Reading the interface of a minibinder on a PaaI family thioesterase, one step at a time

The target is a PaaI family thioesterase from Sphingomonadales, and the sequence shown may be just one domain of it. Enzymes of this kind split thioester bonds, such as those in acyl-CoA molecules.

Target sequence: MDRVRTYGHGGALGISYVDHGPDWCMLSLPYDDRLVAGRDGVLASGPIVSLMDMATSLSLWVKLGRFRPQATLDLRIDYLRPARPGAAIVGRGECYGITRSVGFTRGIAHDGDPGDPVAHVSATFMFTDAG

The binder is a small designed protein of 94 residues, and this is where it starts.

Starting binder sequence: SRVPPLALPDGDNAMVMISFGPHLEFFEIEGASSPLEVLEDLREILRRYFGVDVRIDREALERNPRKVELEAVDRRTGERMPVTVAFLNAFLNR

A model of the two together, with the target as the first chain:
């Protein structure tokens, strides 16, 4: 299998694929009692950050049409409200710009209705290869 | 058994994501000439490194070559599980 390379995984959090397009993708973070912050049944922010970093990264790769090594320059999340207790979170990332060395992405996280998001995300990535 | 590939979009390699059980894995496959060839390679990878036997379903590939829904069996437990294979760049123009 010398012709096959691997680029990571979502195993610790159980993140799964939902769908993708030419410049966007959707991933799902399942509800898990171990990921709850406090006692109200609301998912912790850390797993949501991981979901959105992966979703925006993947949106950049699908836009590029190839995998490039990259590092997160900035990832900002504006939390609008807590997710509903027990709900899985869908993250949709989208790439809206690419320069020679930087990819620009944005996204939302929602708990079932993309018109009523839990969070808005903005992320930028630096390509770490020579291009 | 490998033949130089058909032309692929940018980069000449197939970009593939596989989602199964708790796993979300990303593969780049050099020199692939068809989606079926990619599925055959991924079947071997899943068997060898994840202990999962994937059943290739040609009709599933024909229905939606962008997002192929397959079934697999965990070799150790016998447990059935769904597998989604997404072709992220190759074979996307229809």
């Amino acid at each position: 299998m010398d012709r096959v390379r691997t680029y990571g995984h979502g195993g610790a959090l159980g993140i799964s694929y939902v769908d993708h397009g030419p410049d966007w993708c959707m991933l799902s973070l399942p509800y898990d009692d171990r990921l709850v912050a406090g006692r109200d049944g609301v998912l912790a922010s850390g797993p949501i950050v991981s979901l959105m970093d992966m979703a925006t990264s993947l949106s950049l790769w699908v836009k590029l049409g190839r995998f490039r090594p990259q590092a997160t320059l900035d990832l900002r999340i504006d939390y609008l409200r807590p997710a509903r207790p027990g709900a899985a979170i869908v993250g949709r990332g989208e790439c809206y710009g690419i320069t020679r060395s930087v990819g620009f992405t944005r996204g939302i996280a929602h708990d079932g209705d993309p018109g009523d998001p839990v969070a808005h995300v903005s992320a930028t990535f630096m390509f770490t290869d020579a291009g | 058994s490998r033949v130089p590939p058909l032309a692929l979009p940018d980069g000449d390699n197939a970009m593939v994501m596989i989602s199964f059980g708790p796993h979300l894995e990303f593969f780049e496959i050099e020199g692939a000439s068809s989606p079926l060839e990619v599925l055959e390679d991924l079947r071997e990878i899943l068997r060898r490194y994840f202990g999962v036997d994937v059943r290739i379903d040609r009709e599933a590939l024909e229905r939606n070559p962008r997002k192929v829904e397959l079934e697999a069996v965990d070799r150790r437990t016998g447990e059935r599980m769904p597998v989604t294979v997404a072709f992220l760049n190759a074979f996307l123009n229809r």

The site on the target has three parts. The first is its N-terminal stretch, M1 to G10, much of it an exposed strand edge that carries the positive charges of R3 and R5. The second is a greasy patch formed by M54, L58, W61 and V62 on a helix and F67 on the loop after it, with G65 and R66 alongside. The third is the strand around Y17, running on to D19 and H20. The binder lays its own strand 2 (residues 24 to 30) along the target's N-terminal strand, while its strand 1, helix 1 and C-terminal end reach the surroundings.

The structures here are computed, and each reported effect rests on how a structure prediction model scores the interface, not on a laboratory measurement. Each step tries its changes on the parent sequence, meaning the best design so far.

1. Is L24V + N89Q harmful or helpful? Result: harmful, apparently; predicted binding is worse, and the parent sequence stays. In the parent, the binder's L24 sits in strand 2, pairs backbone to backbone with the target's G10 and rests against I15, Y17 and L27. V24 loses that pairing and has only faint contact with G8, H9, I15 and M54. N89, in the last helix, uses its side chain to hydrogen-bond the backbone of G65; Q89 makes only slight contact with H20 and G65. Valine is smaller than leucine, which may leave this spot underfilled, but the two changes were not separated.

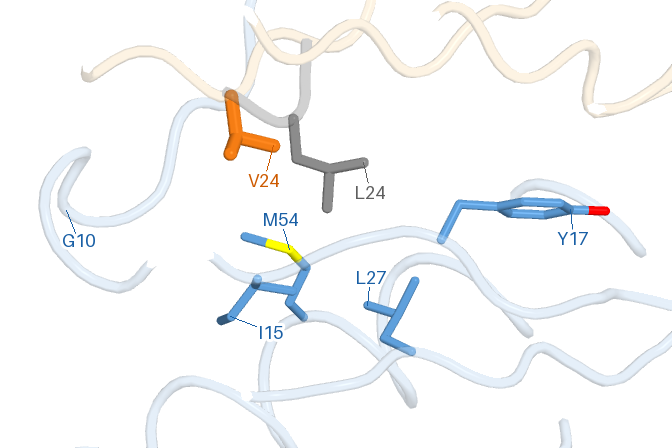
Close-up of L24V, with the old side chain in gray, the new one in orange and target residues G10, I15, Y17, L27 and M54 in blue. Each close-up shows one of several predicted models, with close polar atoms joined by dashes; only those that persist from model to model count as bonds in the text.

2. M17K + I45V: keep or toss, binding-wise? Result: toss; predicted binding worsens by a large margin, and the parent sequence stays. M17, in the binder's strand 1, lies against the target's Y17, and I45, in helix 1, touches M1 and V4. With both changes the model cannot settle on a trustworthy placement, so there are no new contacts to read. A likely problem is lysine's positive charge, which suits a mostly nonpolar neighborhood poorly, though the pair was tested only together.

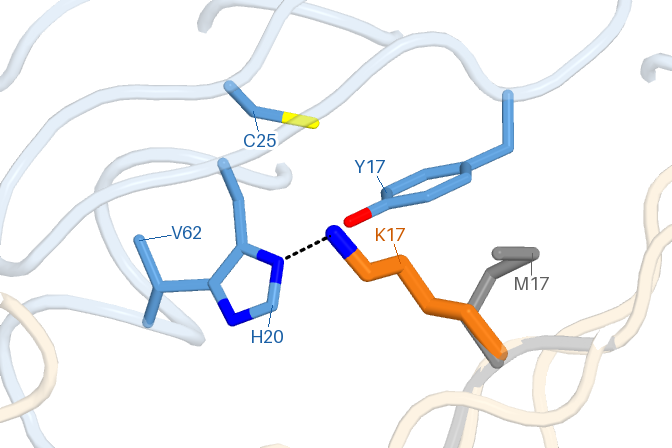
Close-up of M17K, with target residues Y17, H20, C25 and V62.

3. Could M17F + F26E give the binder a tighter hold on the target? Result: no, a looser hold is predicted, and the parent sequence stays. F17 gains neighbors, touching Y17, L58, V62 and F67 where M17 had only Y17. F26, in the middle of strand 2, pairs with the backbone of Y7 and rests on Y7, L58 and F67. E26 keeps the pairing but swaps its side-chain neighbors for W61 and F67. The whole binder also shifts, which blurs the comparison. Glutamate's charge is probably a poor match for this greasy patch.

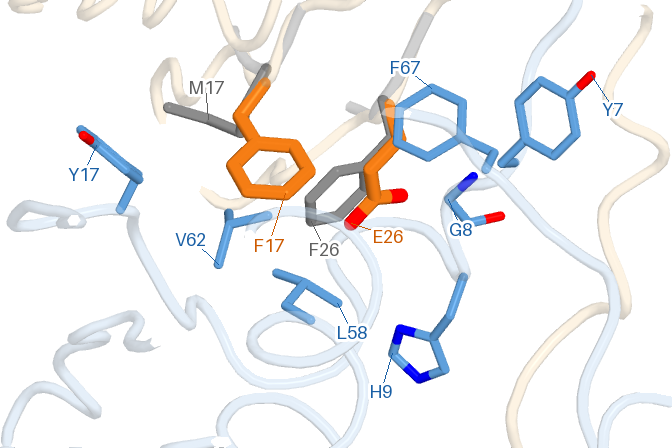
Close-up of M17F and F26E, with target residues Y7, G8, H9, Y17, L58, V62 and F67.

4. Relative to the parent sequence, is the M15D + I45L variant a tighter or a looser binder of the target? Result: neither; predicted affinity is about the same, and the parent sequence stays. M15, in strand 1, covers W61, G65, R66 and F67. D15 keeps only W61, adding a hydrogen bond to it, while L45 touches M1 and V4 just as I45 did. Elsewhere, the binder's L88 trades H20 for W61, and F26 and E28 both let go of F67. The new hydrogen bond may offset some of the lost contact.

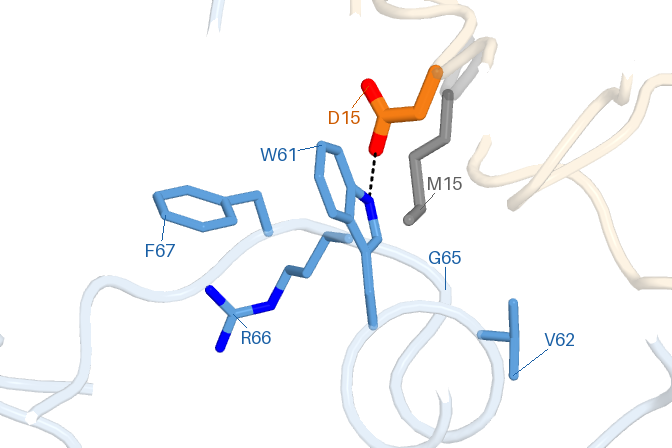
Close-up of M15D, with target residues W61, V62, G65, R66 and F67.

5. Is L24W + E37Q harmful or helpful? Result: harmful, apparently; predicted binding is worse, and the parent sequence stays. W24 still meets I15 and L27 and adds M54, but it loses Y17 and the backbone pairing with G10. In helix 1, E37 forms a salt bridge with the target's R3, and Q37 has no steady contact with the target at all. Glutamine carries no charge, so it cannot replace that salt bridge. Which change costs more is unknown.

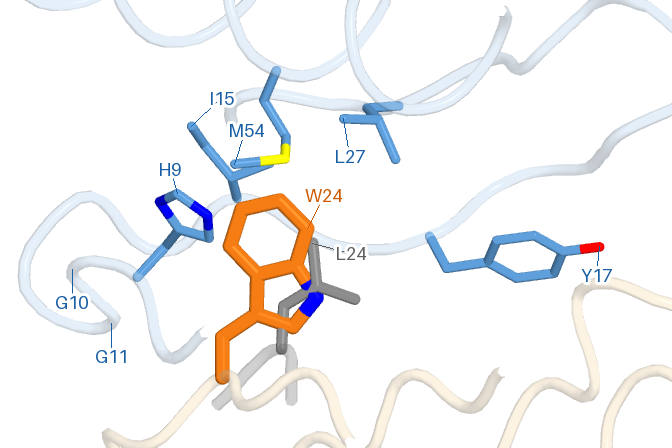
Close-up of L24W, with target residues H9, G10, G11, I15, Y17, L27 and M54.

6. M15P + F27Y: keep or toss, binding-wise? Result: keep; predicted binding improves by a large margin, and this variant becomes the parent sequence. P15 touches less than M15 did, holding on to R66 and F67 but leaving W61 and G65. Y27, in strand 2, meets V4 and T6 exactly as F27 did. The differences appear nearby: F26 adds backbone pairing with G8 and contact with H9, and M17 reaches C25. Against that, L88 leaves H20 and N89 loses its hydrogen bond to G65. The fuller strand pairing may help, but the contacts do not show which change is responsible.

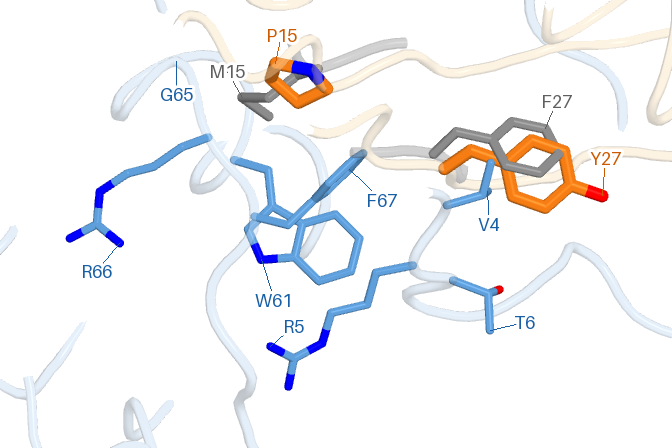
Close-up of M15P and F27Y, with target residues V4, R5, T6, W61, G65, R66 and F67.

7. Could P5L + P15F give the binder a tighter hold on the target? Result: no, the predicted hold stays similar, and the parent sequence stays. Position 5 lies in a loop with no steady contact with the target, before or after. F15 rests on R66 and F67, just as P15 does. The one loss elsewhere is F26's backbone pairing with G8. Matching contacts at position 15 fit the flat outcome.

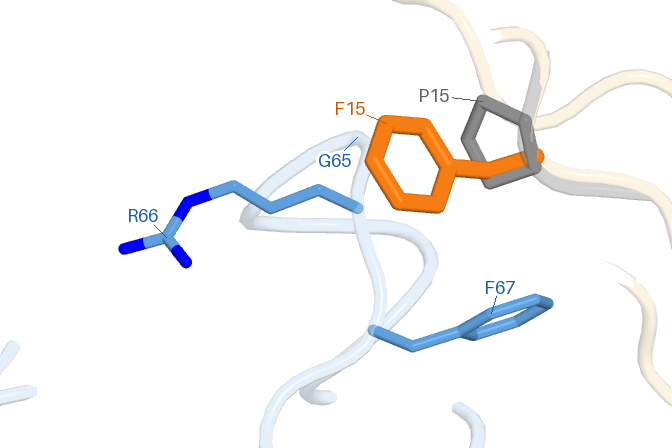
Close-up of P15F, with target residues G65, R66 and F67.

8. Relative to the parent sequence, is the S19W + E28V variant a tighter or a looser binder of the target? Result: looser, by a large predicted margin, and the parent sequence stays. S19, in strand 1, hydrogen-bonds the backbone of Y17 through its side chain; W19 has only a faint brush with Y17. In strand 2, E28 pairs with the backbone of R5, hydrogen-bonds Y7 and touches Y7 and F67. V28 keeps the pairing and F67 but loses Y7. L24 also drops its pairing with G10. Tryptophan is far larger than serine and lacks its hydroxyl, a plausible part of the trouble, though V28 came along with it.

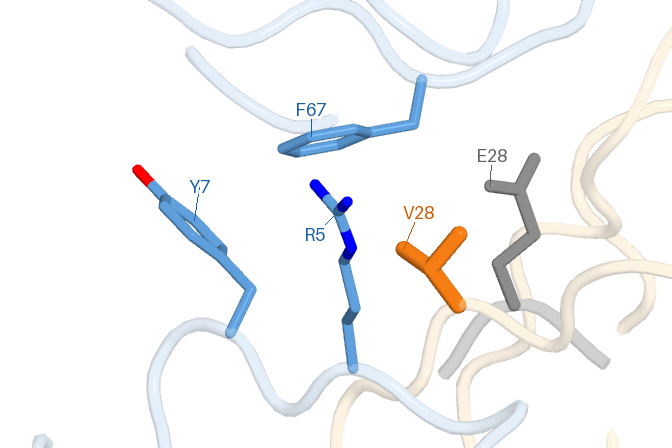
Close-up of E28V, with target residues R5, Y7 and F67.

9. Is M17S + E37H harmful or helpful? Result: harmful, apparently; predicted binding is far worse, and the parent sequence stays. M17 now lies against Y17, C25 and L58, and E37 holds its salt bridge with R3. The variant yields no dependable placement, so its contacts cannot be compared. Serine is smaller and more polar than methionine, so it would be expected to fill this nonpolar spot poorly; the loss of E37's negative charge may matter too.

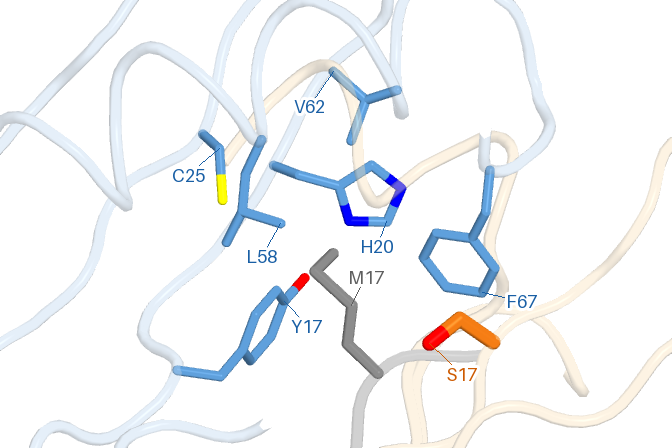
Close-up of M17S, with the variant laid onto the earlier design's pose and target residues Y17, H20, C25, L58, V62 and F67.

10. S19P + L24F: keep or toss, binding-wise? Result: toss; predicted binding worsens by a large margin, and the parent sequence stays. S19 hydrogen-bonds the backbone of Y17, and L24 pairs with G10 while touching G10 and I15. Again the model finds no placement worth trusting, so the fate of these contacts is unclear. Proline, like the tryptophan tried earlier, has no hydroxyl to replace serine's, but the larger F24 could be equally to blame.

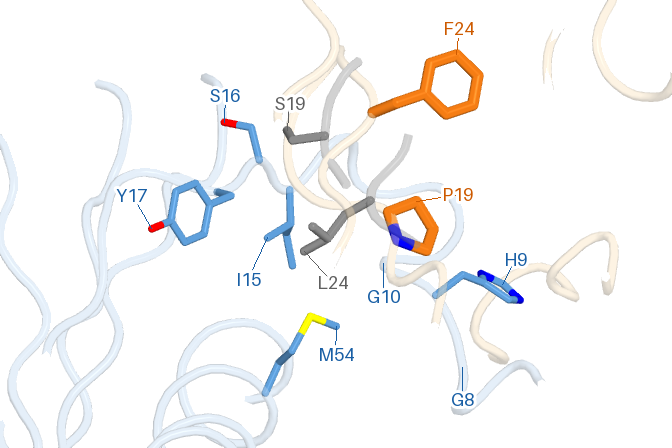
Close-up of S19P and L24F, with the variant laid onto the earlier design's pose and target residues G8, H9, G10, I15, S16, Y17 and M54.

11. Could E28Q + T84M give the binder a tighter hold on the target? Result: no, the predicted hold stays similar, and the parent sequence stays. Q28 keeps the backbone pairing with R5 and the contact with Y7, but loses the hydrogen bond to Y7 and the contact with F67. M84, in strand 5, rests on Y17 as T84 did. Elsewhere E30 loses touch with R3, and L88 with W61 and G65. Glutamine is close to glutamate in size and still polar, which may be why so little changes.

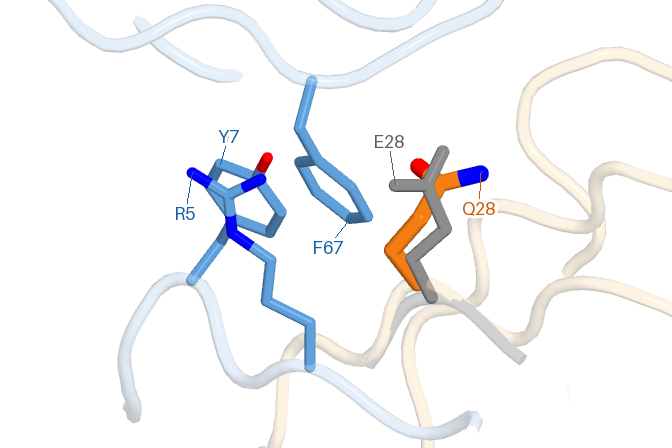
Close-up of E28Q, with target residues R5, Y7 and F67.

12. Relative to the parent sequence, is the F26T + A86L variant a tighter or a looser binder of the target? Result: looser, by a large predicted margin, and the parent sequence stays. F26 is now the busiest residue in the binder, paired with Y7 and G8 and touching Y7, G8, H9, M54, L58, W61 and F67. A86, in strand 5, sits against Y17. The variant has no reliable placement. Threonine is much smaller than phenylalanine and has no ring, so it could not cover the same greasy surface, though the bulkier L86 may contribute.

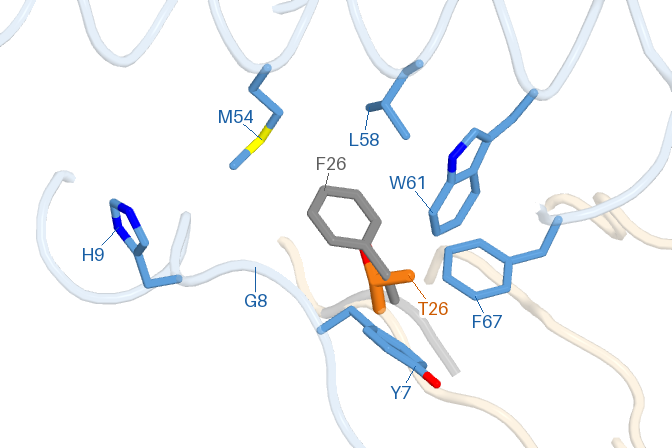
Close-up of F26T, with target residues Y7, G8, H9, M54, L58, W61 and F67.

13. Is I45V + A86G harmful or helpful? Result: helpful, apparently; predicted binding is better, and this variant becomes the parent sequence. V45 keeps V4 but loses M1, and G86 has only slight contact with Y17 and H20. Both positions therefore touch less than before. Elsewhere, E30 reaches R5, E37 rests on R3 and K67 meets D19, while S19, I29 and L88 each lose a neighbor. Smaller side chains may give the surroundings room to settle, but the pair was not split.

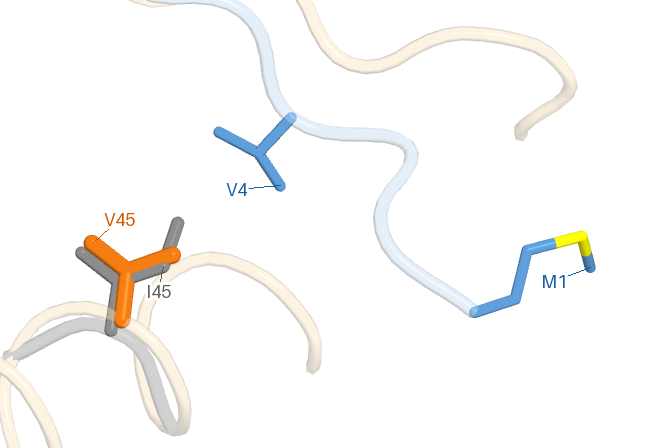
Close-up of I45V, with target residues M1 and V4.

14. A72G + L88F: keep or toss, binding-wise? Result: keep; predicted binding improves, and this variant becomes the parent sequence. Position 72, in strand 4, has no steady contact with the target either way. L88, in the loop before the last helix, touches W61, V62 and F67; F88 holds all three and adds G65 and R66. N89 also gains a hydrogen bond to H20, while E28 and F26 let go of Y7. The larger aromatic ring covers more of the patch, a reasonable though unisolated explanation.

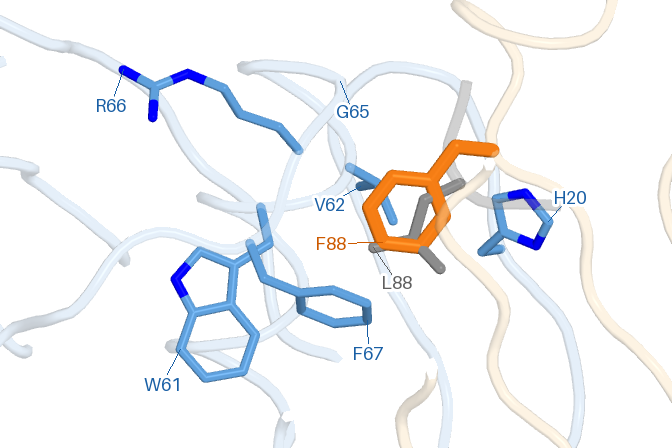
Close-up of L88F, with target residues H20, W61, V62, G65, R66 and F67.

15. Could Y27I + E44G give the binder a tighter hold on the target? Result: no, a much looser hold is predicted, and the parent sequence stays. Y27 rests on V4 and T6, whereas I27 has only marginal contact with V4, R5 and F67. E44, in helix 1, touches M1, and G44 touches nothing steadily. F26 gains Y7 and W61, but M17 loses C25 and I29 loses R3. Isoleucine lacks the aromatic ring that both phenylalanine and tyrosine set against V4 and T6, which may explain part of the drop.

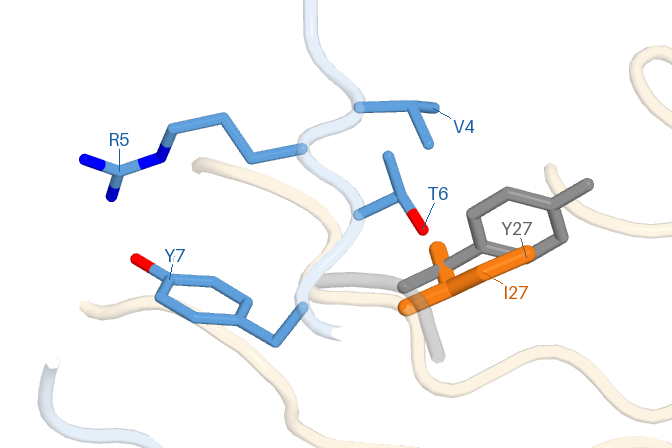
Close-up of Y27I, with target residues V4, R5, T6 and Y7.

16. Relative to the parent sequence, is the G86V + A90L variant a tighter or a looser binder of the target? Result: looser, by a large predicted margin, and the parent sequence stays. V86 sits firmly against Y17 and H20, where G86 had only slight contact. L90, in the last helix, loses the faint touch A90 had with G65. M17 gives up H20 and C25, even as F26 and F88 gain neighbors. Extra contact at position 86 does not bring a better prediction; valine's bulk may crowd this spot.

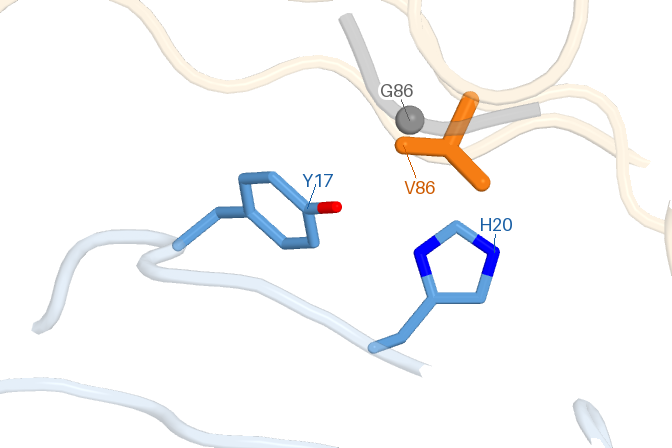
Close-up of G86V, with target residues Y17 and H20.

The best design overall is therefore the variant from step 14. It carries M15P, F27Y, I45V, A72G, A86G and L88F, and its predicted binding is far better than that of the starting design.

Final binder sequence: SRVPPLALPDGDNAPVMISFGPHLEFYEIEGASSPLEVLEDLREVLRRYFGVDVRIDREALERNPRKVELEGVDRRTGERMPVTVGFFNAFLNR

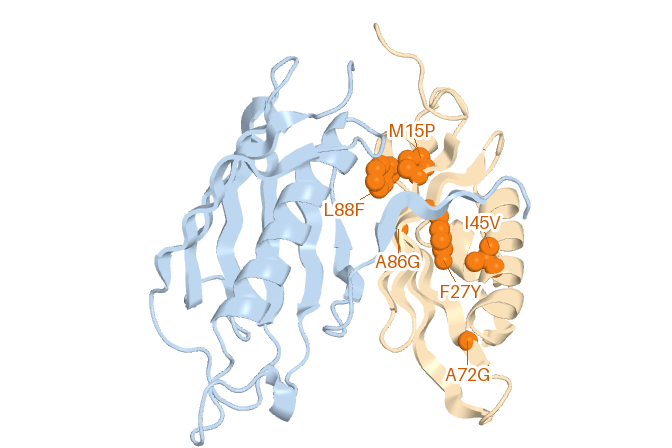
The whole final complex, with the target in pale blue, the binder in pale orange and the side chains that differ from the start shown as orange spheres.

What does this target want from a binder? The predictions favor a strand laid along its N-terminal edge, with a large aromatic residue at position 26 over the greasy patch; both glutamate and threonine there came with losses. Position 27 favors an aromatic ring against V4 and T6. Position 24 favors leucine, since valine, tryptophan and phenylalanine all appeared in weaker variants. Position 17 favors methionine: lysine, serine and even phenylalanine accompanied losses.

Around these, an aromatic residue at 88 suits the patch from W61 to F67, serine at 19 suits the backbone of Y17, and a negative charge at 37 suits R3. Position 86, beside Y17, favors the smallest side chain, and bulk there is best avoided. Position 15 is more forgiving, and position 28 tolerates glutamine, while valine there appeared only in a much weaker pair.

Every step joined two changes, so these are leanings rather than proofs, and whether any of these designs binds in reality remains unknown.